# Substitutions in a nanobody directed at an NAD-dependent epimerase

The target was an NAD-dependent epimerase from the Terrabacteria group.

Target sequence: MKIAIFGANGPTGRILTAQALDAGHVVTAVTRRPQDFPLRAPALSVVGADVYNSAEVDAIVAGQDAVLSTLGVPYSRRPINVYSAGTGNIMRAMDRHGVRRLVCVSSSAADTTAGPHGGFFFDKVLQPLVTSLLGRTLYADMRRMEAAVAASDLEWTIMRPSGLFETESVTDYKVAVDYLNGTFTSRADLADSMLRQLTSDEFVRKALAVATFAHKPSLIQLLAREASSKKAAPDRVPEAKSS

Starting nanobody sequence: EVQLVESGGGVVQPGGSLRLSCAASGFTFLIYFDHWVRQAPGKGPEWVSSINSIGGKKLYADSVKGRFTISRDNSKNTLYLQMNSLRPEDTALYYCARTVVDLKGDNVTLSFSFYSSQGTLVTVSS

The predicted pose of the binder on its target:
Amino acid sequence: MKIAIFGANGPTGRILTAQALDAGHVVTAVTRRPQDFPLRAPALSVVGADVYNSAEVDAIVAGQDAVLSTLGVPYSRRPINVYSAGTGNIMRAMDRHGVRRLVCVSSSAADTTAGPHGGFFFDKVLQPLVTSLLGRTLYADMRRMEAAVAASDLEWTIMRPSGLFETESVTDYKVAVDYLNGTFTSRADLADSMLRQLTSDEFVRKALAVATFAHKPSLIQLLAREASSKKAAPDRVPEAKSS
Amino acid sequence: EVQLVESGGGVVQPGGSLRLSCAASGFTFLIYFDHWVRQAPGKGPEWVSSINSIGGKKLYADSVKGRFTISRDNSKNTLYLQMNSLRPEDTALYYCARTVVDLKGDNVTLSFSFYSSQGTLVTVSS
């Protein structure tokens, strides 16, 4: 497929770009600094654009089969509105050019309607600490983005990872609609889960929780897993990857 | 290379006090949270206390509220745990840890990287 990746030079976006090329897609990687992008490939076009610039976004979306978005927060102390404003420009360009498939990234912390997402440590320790420094503006902007996407008539899927970390490769991760009791999501697993949405309509107009269970524990990850597993039933066979 | 190095463990009598220190180096992130975690012999790890990077928000496990105080000195990039009124059940290997929020680049997702120290032993016994 011909796909546009917004936020391509972020940590998840670089992994997603590499995985998409390996899967045989033709990729337009969108970044504010195209000369700093580390990958080069015959099927890869690296394009400089500012997601706040509606004309630049329009030109990029024209002729694409799908749009994947891993937009990042700008390195600034200014109010955060990139999720809602940037995604808004993308969606308007998609409508204008008849591009229907959108896969974008939010956070499990933006969902106020589901149960616990990371056990005691994530919910009772990390969330209050994040709020104490970043304020409510970050999560409010993510919720505005989710509301705007959900109100659209696009074929959208919203990925809701938990705490992000690195793995060397894709693992046997899990996805579920709205809620999954998991603490962490590897960036490789998040990227793979986004790409799998391009070949399936199962989760069109759904928000997906994504969680990694196969990883080497740190003390914090072990503590978070220990709190979650105290109430778990005996060993259950994990579900296959999203489908 | 990022590092967390703790010190200040030792043997102390019940009711005594001890101050743990954790020096951080090699970190360049502006948004981070520091934690104390302990592991008693034969038990799983237990979260003890956390603080944000500017010192304005502090959290404590119920088991240590009123006895332990978390603090930090940002000029020395050092985290502290003041432990007062120590009890035998406070005996554990104590680790400091840092959660880093990465907001750099084009990635929208709020991400956490986790780092921990080797641990310092605190023994509370008669």

All structures and changes in binding were computational predictions, and none was checked by experiment.

## The long CDR3 loop and its surroundings

According to the prediction, K104P+V108P+F112L, all in the binder's third hypervariable loop (CDR3), appeared to be neutral for binding. K104 had lacked a stable partner, whereas P104 lay against target P11. V108 had touched target T70 and hydrogen-bonded through its backbone to target Y83; P108 instead rested on target G72, V73 and P74, with backbone hydrogen bonds to G72 and V73. F112 had packed against target L126, V130 and G163, but the smaller leucine only grazed target G163 and L164. Gains and losses may have cancelled, and the starting design remained the parent sequence, the best so far and the basis for further substitutions.

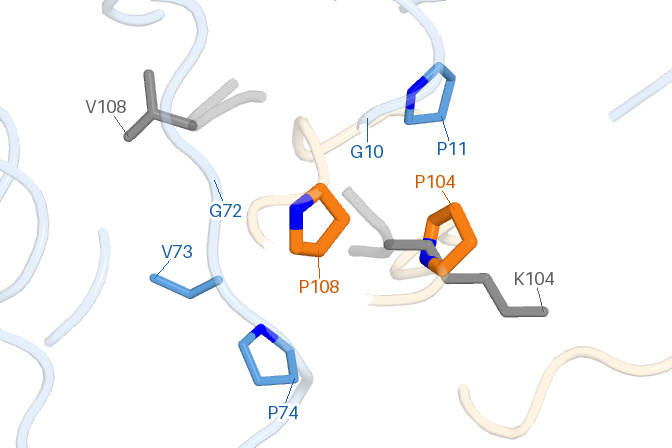
V108P and K104P near target P11, G72, V73 and P74, with the old binder laid onto the new pose (old side chains gray, new ones orange, target residues blue). These views use one predicted model apiece and draw its polar contacts as dashes; the text follows the consensus of the predictions, so the two can differ.

Given K104M+D106L+S111Y, predicted binding dropped. Binder D106 had formed a hydrogen bond with target T31 and a salt bridge with target R32, while binder S111 had hydrogen-bonded to target R187. The design could not be placed reliably on the target, so its contacts were unknown. Replacing small polar groups with bulkier ones may have been costly, and the parent sequence was kept.

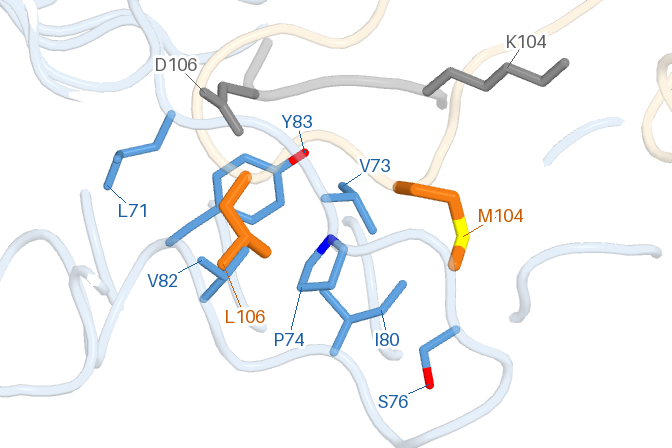
D106L and K104M laid onto the earlier pose, near target L71, V73, P74 and Y83.

Upon S50W+F114V, the complex was predicted to form less readily. Binder S50 had only brushed target V125 and L129, and binder F114 had lain against target F184 and I220. No dependable pose emerged. Tryptophan may have crowded the first site, or valine may have been too short for the second; neither was retained.

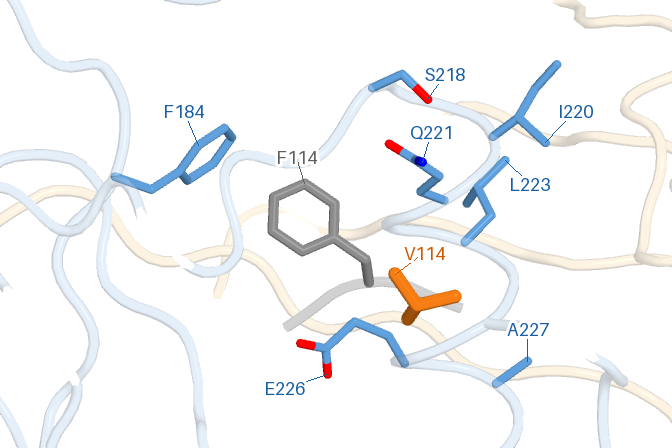
F114V beside target F184, S218, I220 and Q221.

In the D106G+V108P+F112L design, the binder's predicted hold on the target was stronger. The pose shifted, and G106 gave up the aspartate's polar bonds for light contact with target P11 and T70 to G72. P108 sat against target G72 and Y83, while L112 only skimmed target L126 and L164. Because V108P+F112L had been neutral alongside K104P, the difference lay in gaining G106, keeping K104, or both. A flexible glycine may have helped the loop accommodate the rigid proline. This design became the parent sequence.

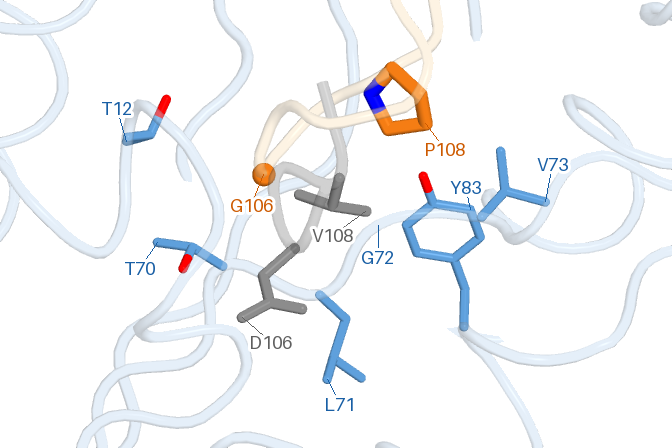
V108P and D106G near target T70, G72 and Y83, with the old binder laid onto the new pose.

Swapping in K104T+G106M+F114T was predicted to leave a far weaker binder. In the parent sequence, K104 and G106 had both lightly touched target P11, and F114 had packed against target L126 and I220. Without a reliable pose the cause stayed uncertain, though methionine may have restricted the loop and threonine offered less nonpolar surface than phenylalanine. The design was discarded.

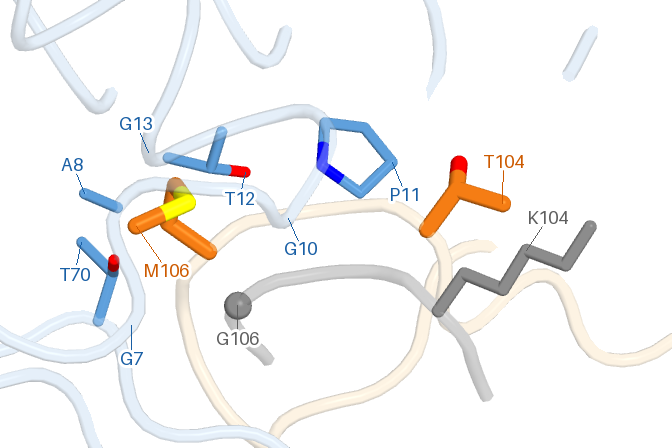
G106M and K104T laid onto the earlier pose, near target G10, P11, T12 and T70.

In the computation, S53D+Y115F appeared to compromise binding severely. Binder S53 had scarcely reached target L133, binder Y115 had no persistent partner, and the design took up no convincing position on the target. These sparse contacts did not explain so large a loss. The parent sequence stood.

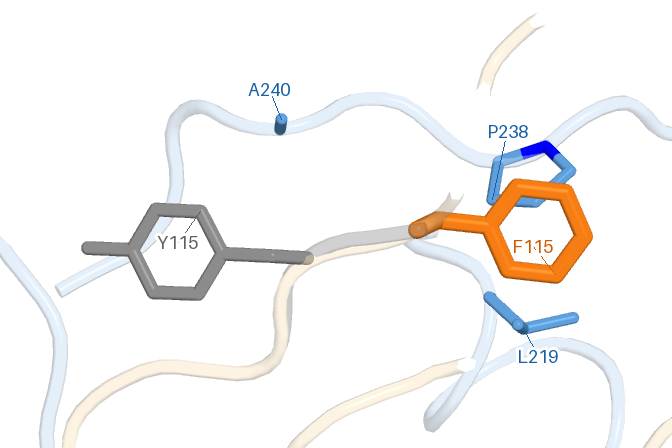
Y115F laid onto the earlier pose, with target L219, P238 and A240.

## CDR1 and the middle of CDR3

With F33I+N107D, predicted binding rose. In the binder's first hypervariable loop (CDR1), I33 kept the phenylalanine's contacts with target L129, V130 and L133. N107 had simply rested on target L164. D107 additionally touched target P11, hydrogen-bonded to the backbone and side chain of target T12, and formed a salt bridge with target R187. A carboxylate suits such a cluster of hydrogen-bond donors and positive charge, which plausibly explained the gain, although neither substitution was tested alone. The pose shifted, bringing binder H35 onto target I220 and binder W47 onto target L223, while binder N52 lost its bond to target S132. Both substitutions were carried forward.

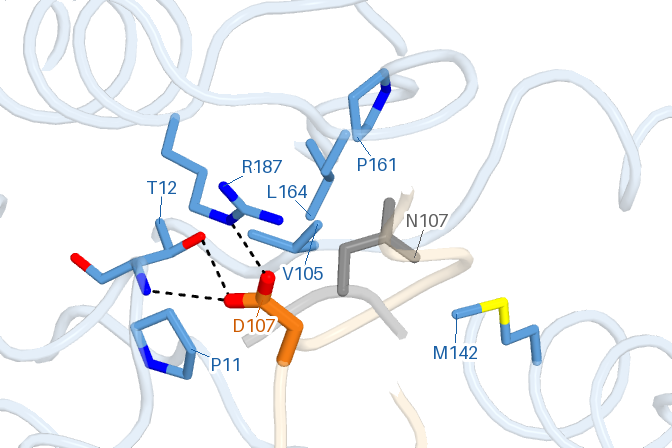
N107D among target P11, T12, L164 and R187.

Upon I31N+K104Y, the complex was expected to form more readily. K104 had made no lasting contact, whereas Y104 lay along target V73, P74 and Y75 and hydrogen-bonded to the backbone of target S76. Neighbouring binder L103 moved from target Y75 to target V73 and L138. N31 kept only a trace of the isoleucine's contact with target L133. The tyrosine, whose ring can cover nonpolar surface while its hydroxyl makes a hydrogen bond, seemed the likelier contributor, though it was not isolated. The pair entered the parent sequence.

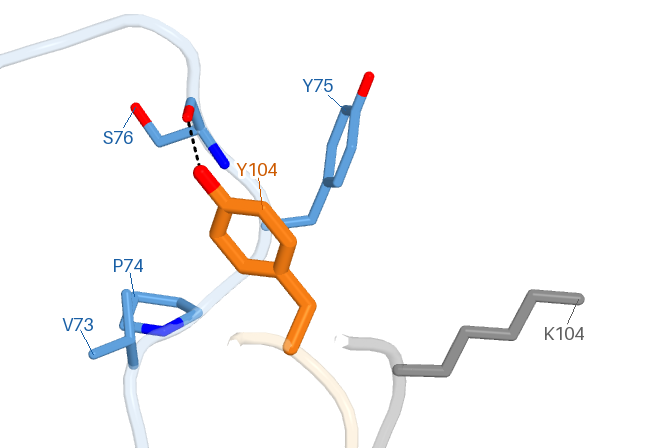
K104Y alongside target V73, P74, Y75 and S76.

In the I33Y+D107E design, the modelled hold on the target was much weaker. No trustworthy pose was found. Both substitutions enlarged residues that had been well engaged, I33 with target L129, V130 and L133, and D107 with target T12 and R187. Glutamate preserved the charge but may have carried it too far. Since phenylalanine had been accommodated at binder position 33, any penalty there more likely arose from the hydroxyl than from the ring. The parent sequence was unchanged.

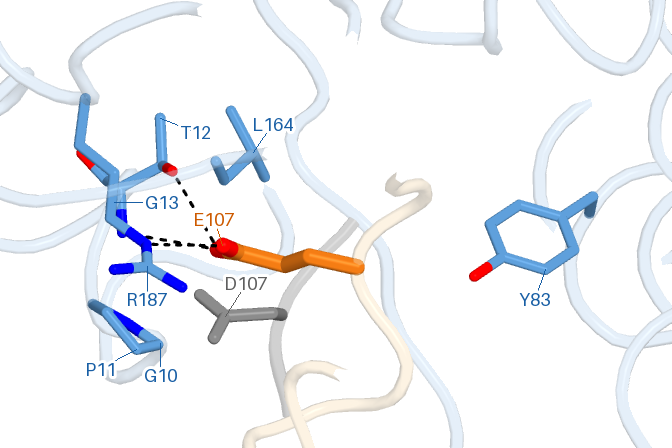
D107E near target P11, T12, L164 and R187.

Introducing I33V+P108G+L112W gave a much poorer predicted binder. V33 reached target L129 but no longer V130 or L133. P108 had packed against target T12, T70, V105 and L164 and bonded through its backbone to target Y83, whereas G108 made only glancing contacts. Adjacent binder D107 lost its bond to the backbone of target T12. W112 kept the leucine's contacts and added target F122, L126, V130 and G163, so wider contact at one position did not ensure a better design. Glycine may have loosened the loop, and the set was rejected.

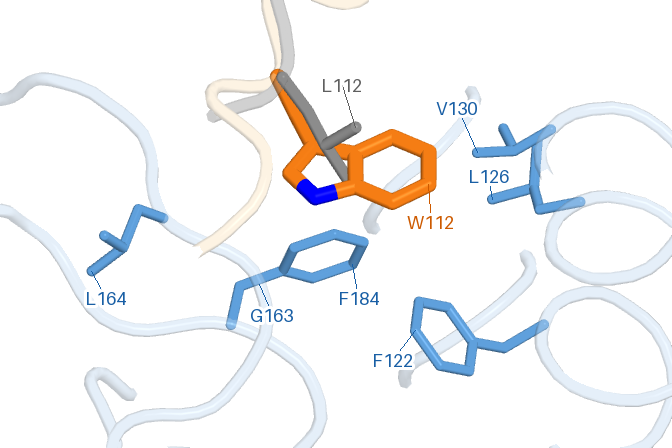
L112W among target F122, L126, V130, L164 and F184.

By the prediction, I33E+Y104R appeared to impair binding greatly. E33 left target L129, V130 and L133 and touched target V125 instead. R104 retained target V73, Y75 and the bond to S76, exchanging target P74 for I80 and L134. In the altered pose, binder H35 and W47 both lost target F121. A charge facing a nonpolar helix surface was a plausible cause, although the arginine could have contributed. Neither substitution was kept.

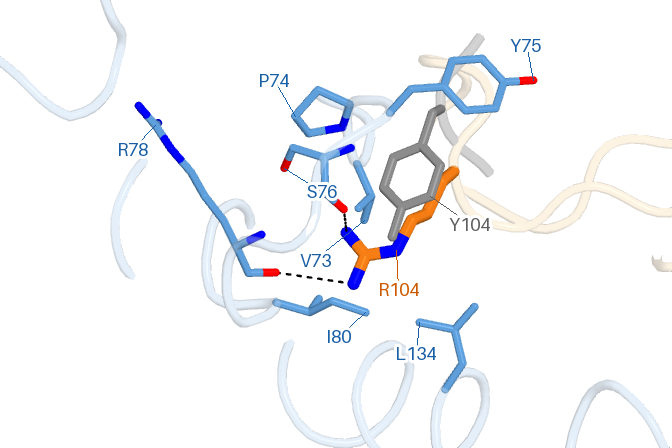
Y104R near target V73, Y75, S76, I80 and L134.

Given N31L+D107Q, computed binding fell sharply. L31 packed against target Y75 and L133, where asparagine had only grazed L133. Q107, however, kept only target L164, losing the hydrogen bonds to target T12 and the salt bridge to target R187, and the binder shifted. Together with the asparagine and glutamate designs, this suggested that binder position 107 benefited from both a negative charge and a short reach. The parent sequence was retained.

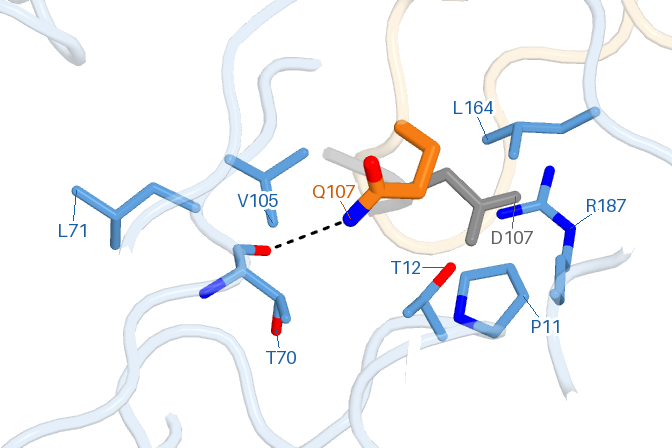
D107Q with target P11, T12, L164 and R187.

## The flanks of CDR3

Upon Y32G+T99R+L112F, the complex was predicted to form far less readily. G32 lost the tyrosine's faint contact with target L133, and R99 lay against target F121, where threonine had met target L126. F112 preserved the contact with target F184 and the backbone bond to target L164, adding target L126 and G163. The pose changed, and binder I33 lost target L129 and V130. A long, charged arginine or a more flexible CDR1 may have disturbed this nonpolar face. The design was set aside.

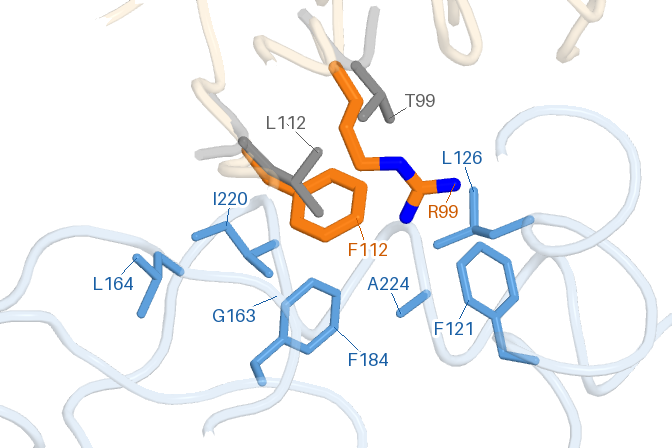
L112F and T99R near target F121, L126, G163 and F184.

Swapping in T109R+S111I was expected to weaken the binder greatly. Binder T109 and S111 had both rested on target L164, and their replacements yielded no reliable pose. Larger side chains may not have fitted this stretch of the loop, but no contacts were available to confirm it. The parent sequence stayed as it was.

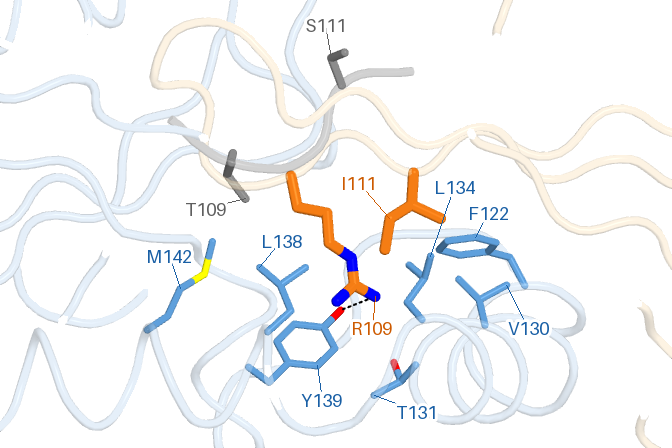
T109R and S111I with target V130, L134, L138 and Y139.

In the model, T109G+L110P appeared to boost binding. G109 gave up the threonine's contact with target L164 and took over the backbone hydrogen bond to target Y83 from binder P108. P110 kept the leucine's packing against target L134 and L138 but lost its backbone bond to target L164. The contacts alone did not account for the gain; glycine followed by proline may have favored the loop's bound shape. Both substitutions were adopted.

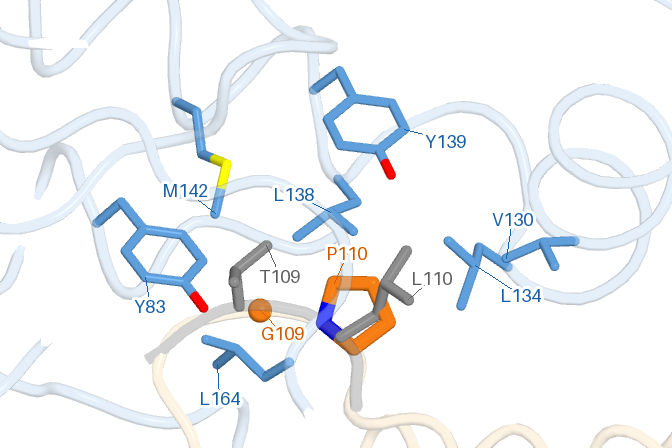
L110P and T109G near target Y83, L134, L138 and L164.

## The whole interface

The best design overall carried I31N+F33I+K104Y+D106G+N107D+V108P+T109G+L110P+F112L. It was predicted to bind far better than the starting nanobody, and its interface was modelled with confidence.

Final sequence: EVQLVESGGGVVQPGGSLRLSCAASGFTFLNYIDHWVRQAPGKGPEWVSSINSIGGKKLYADSVKGRFTISRDNSKNTLYLQMNSLRPEDTALYYCARTVVDLYGGDPGPSLSFYSSQGTLVTVSS

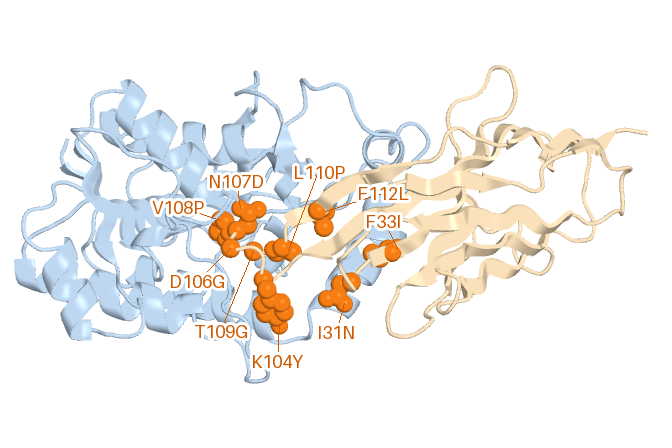
The final complex, with the target pale blue, the binder pale orange and side chains that differ from the start as orange spheres.

The predictions favored a binder that covered the target's nonpolar helices. Binder I33 lay on target L129, V130 and L133, and binder F114 on target F184 and I220. Binder H35, V37, P45 and W47, which were never varied, together covered target F120, F121, V125 and the stretch from L219 to L223.

Within CDR3, they favored a tyrosine at 104 along target V73 to Y75 and a short acidic side chain at 107 between target T12 and R187. Glycines at binder positions 106 and 109 and prolines at 108 and 110 probably shaped the loop, while leucine sufficed at 112, where the backbone bonded to target L164.

Because substitutions came in groups, the warnings were tentative. The predictions disfavored designs with a charged, hydroxyl-bearing or undersized residue at binder position 33, a longer side chain at 107, bulk at 106, 109 or 111, arginine at 99, or a small residue in place of F114.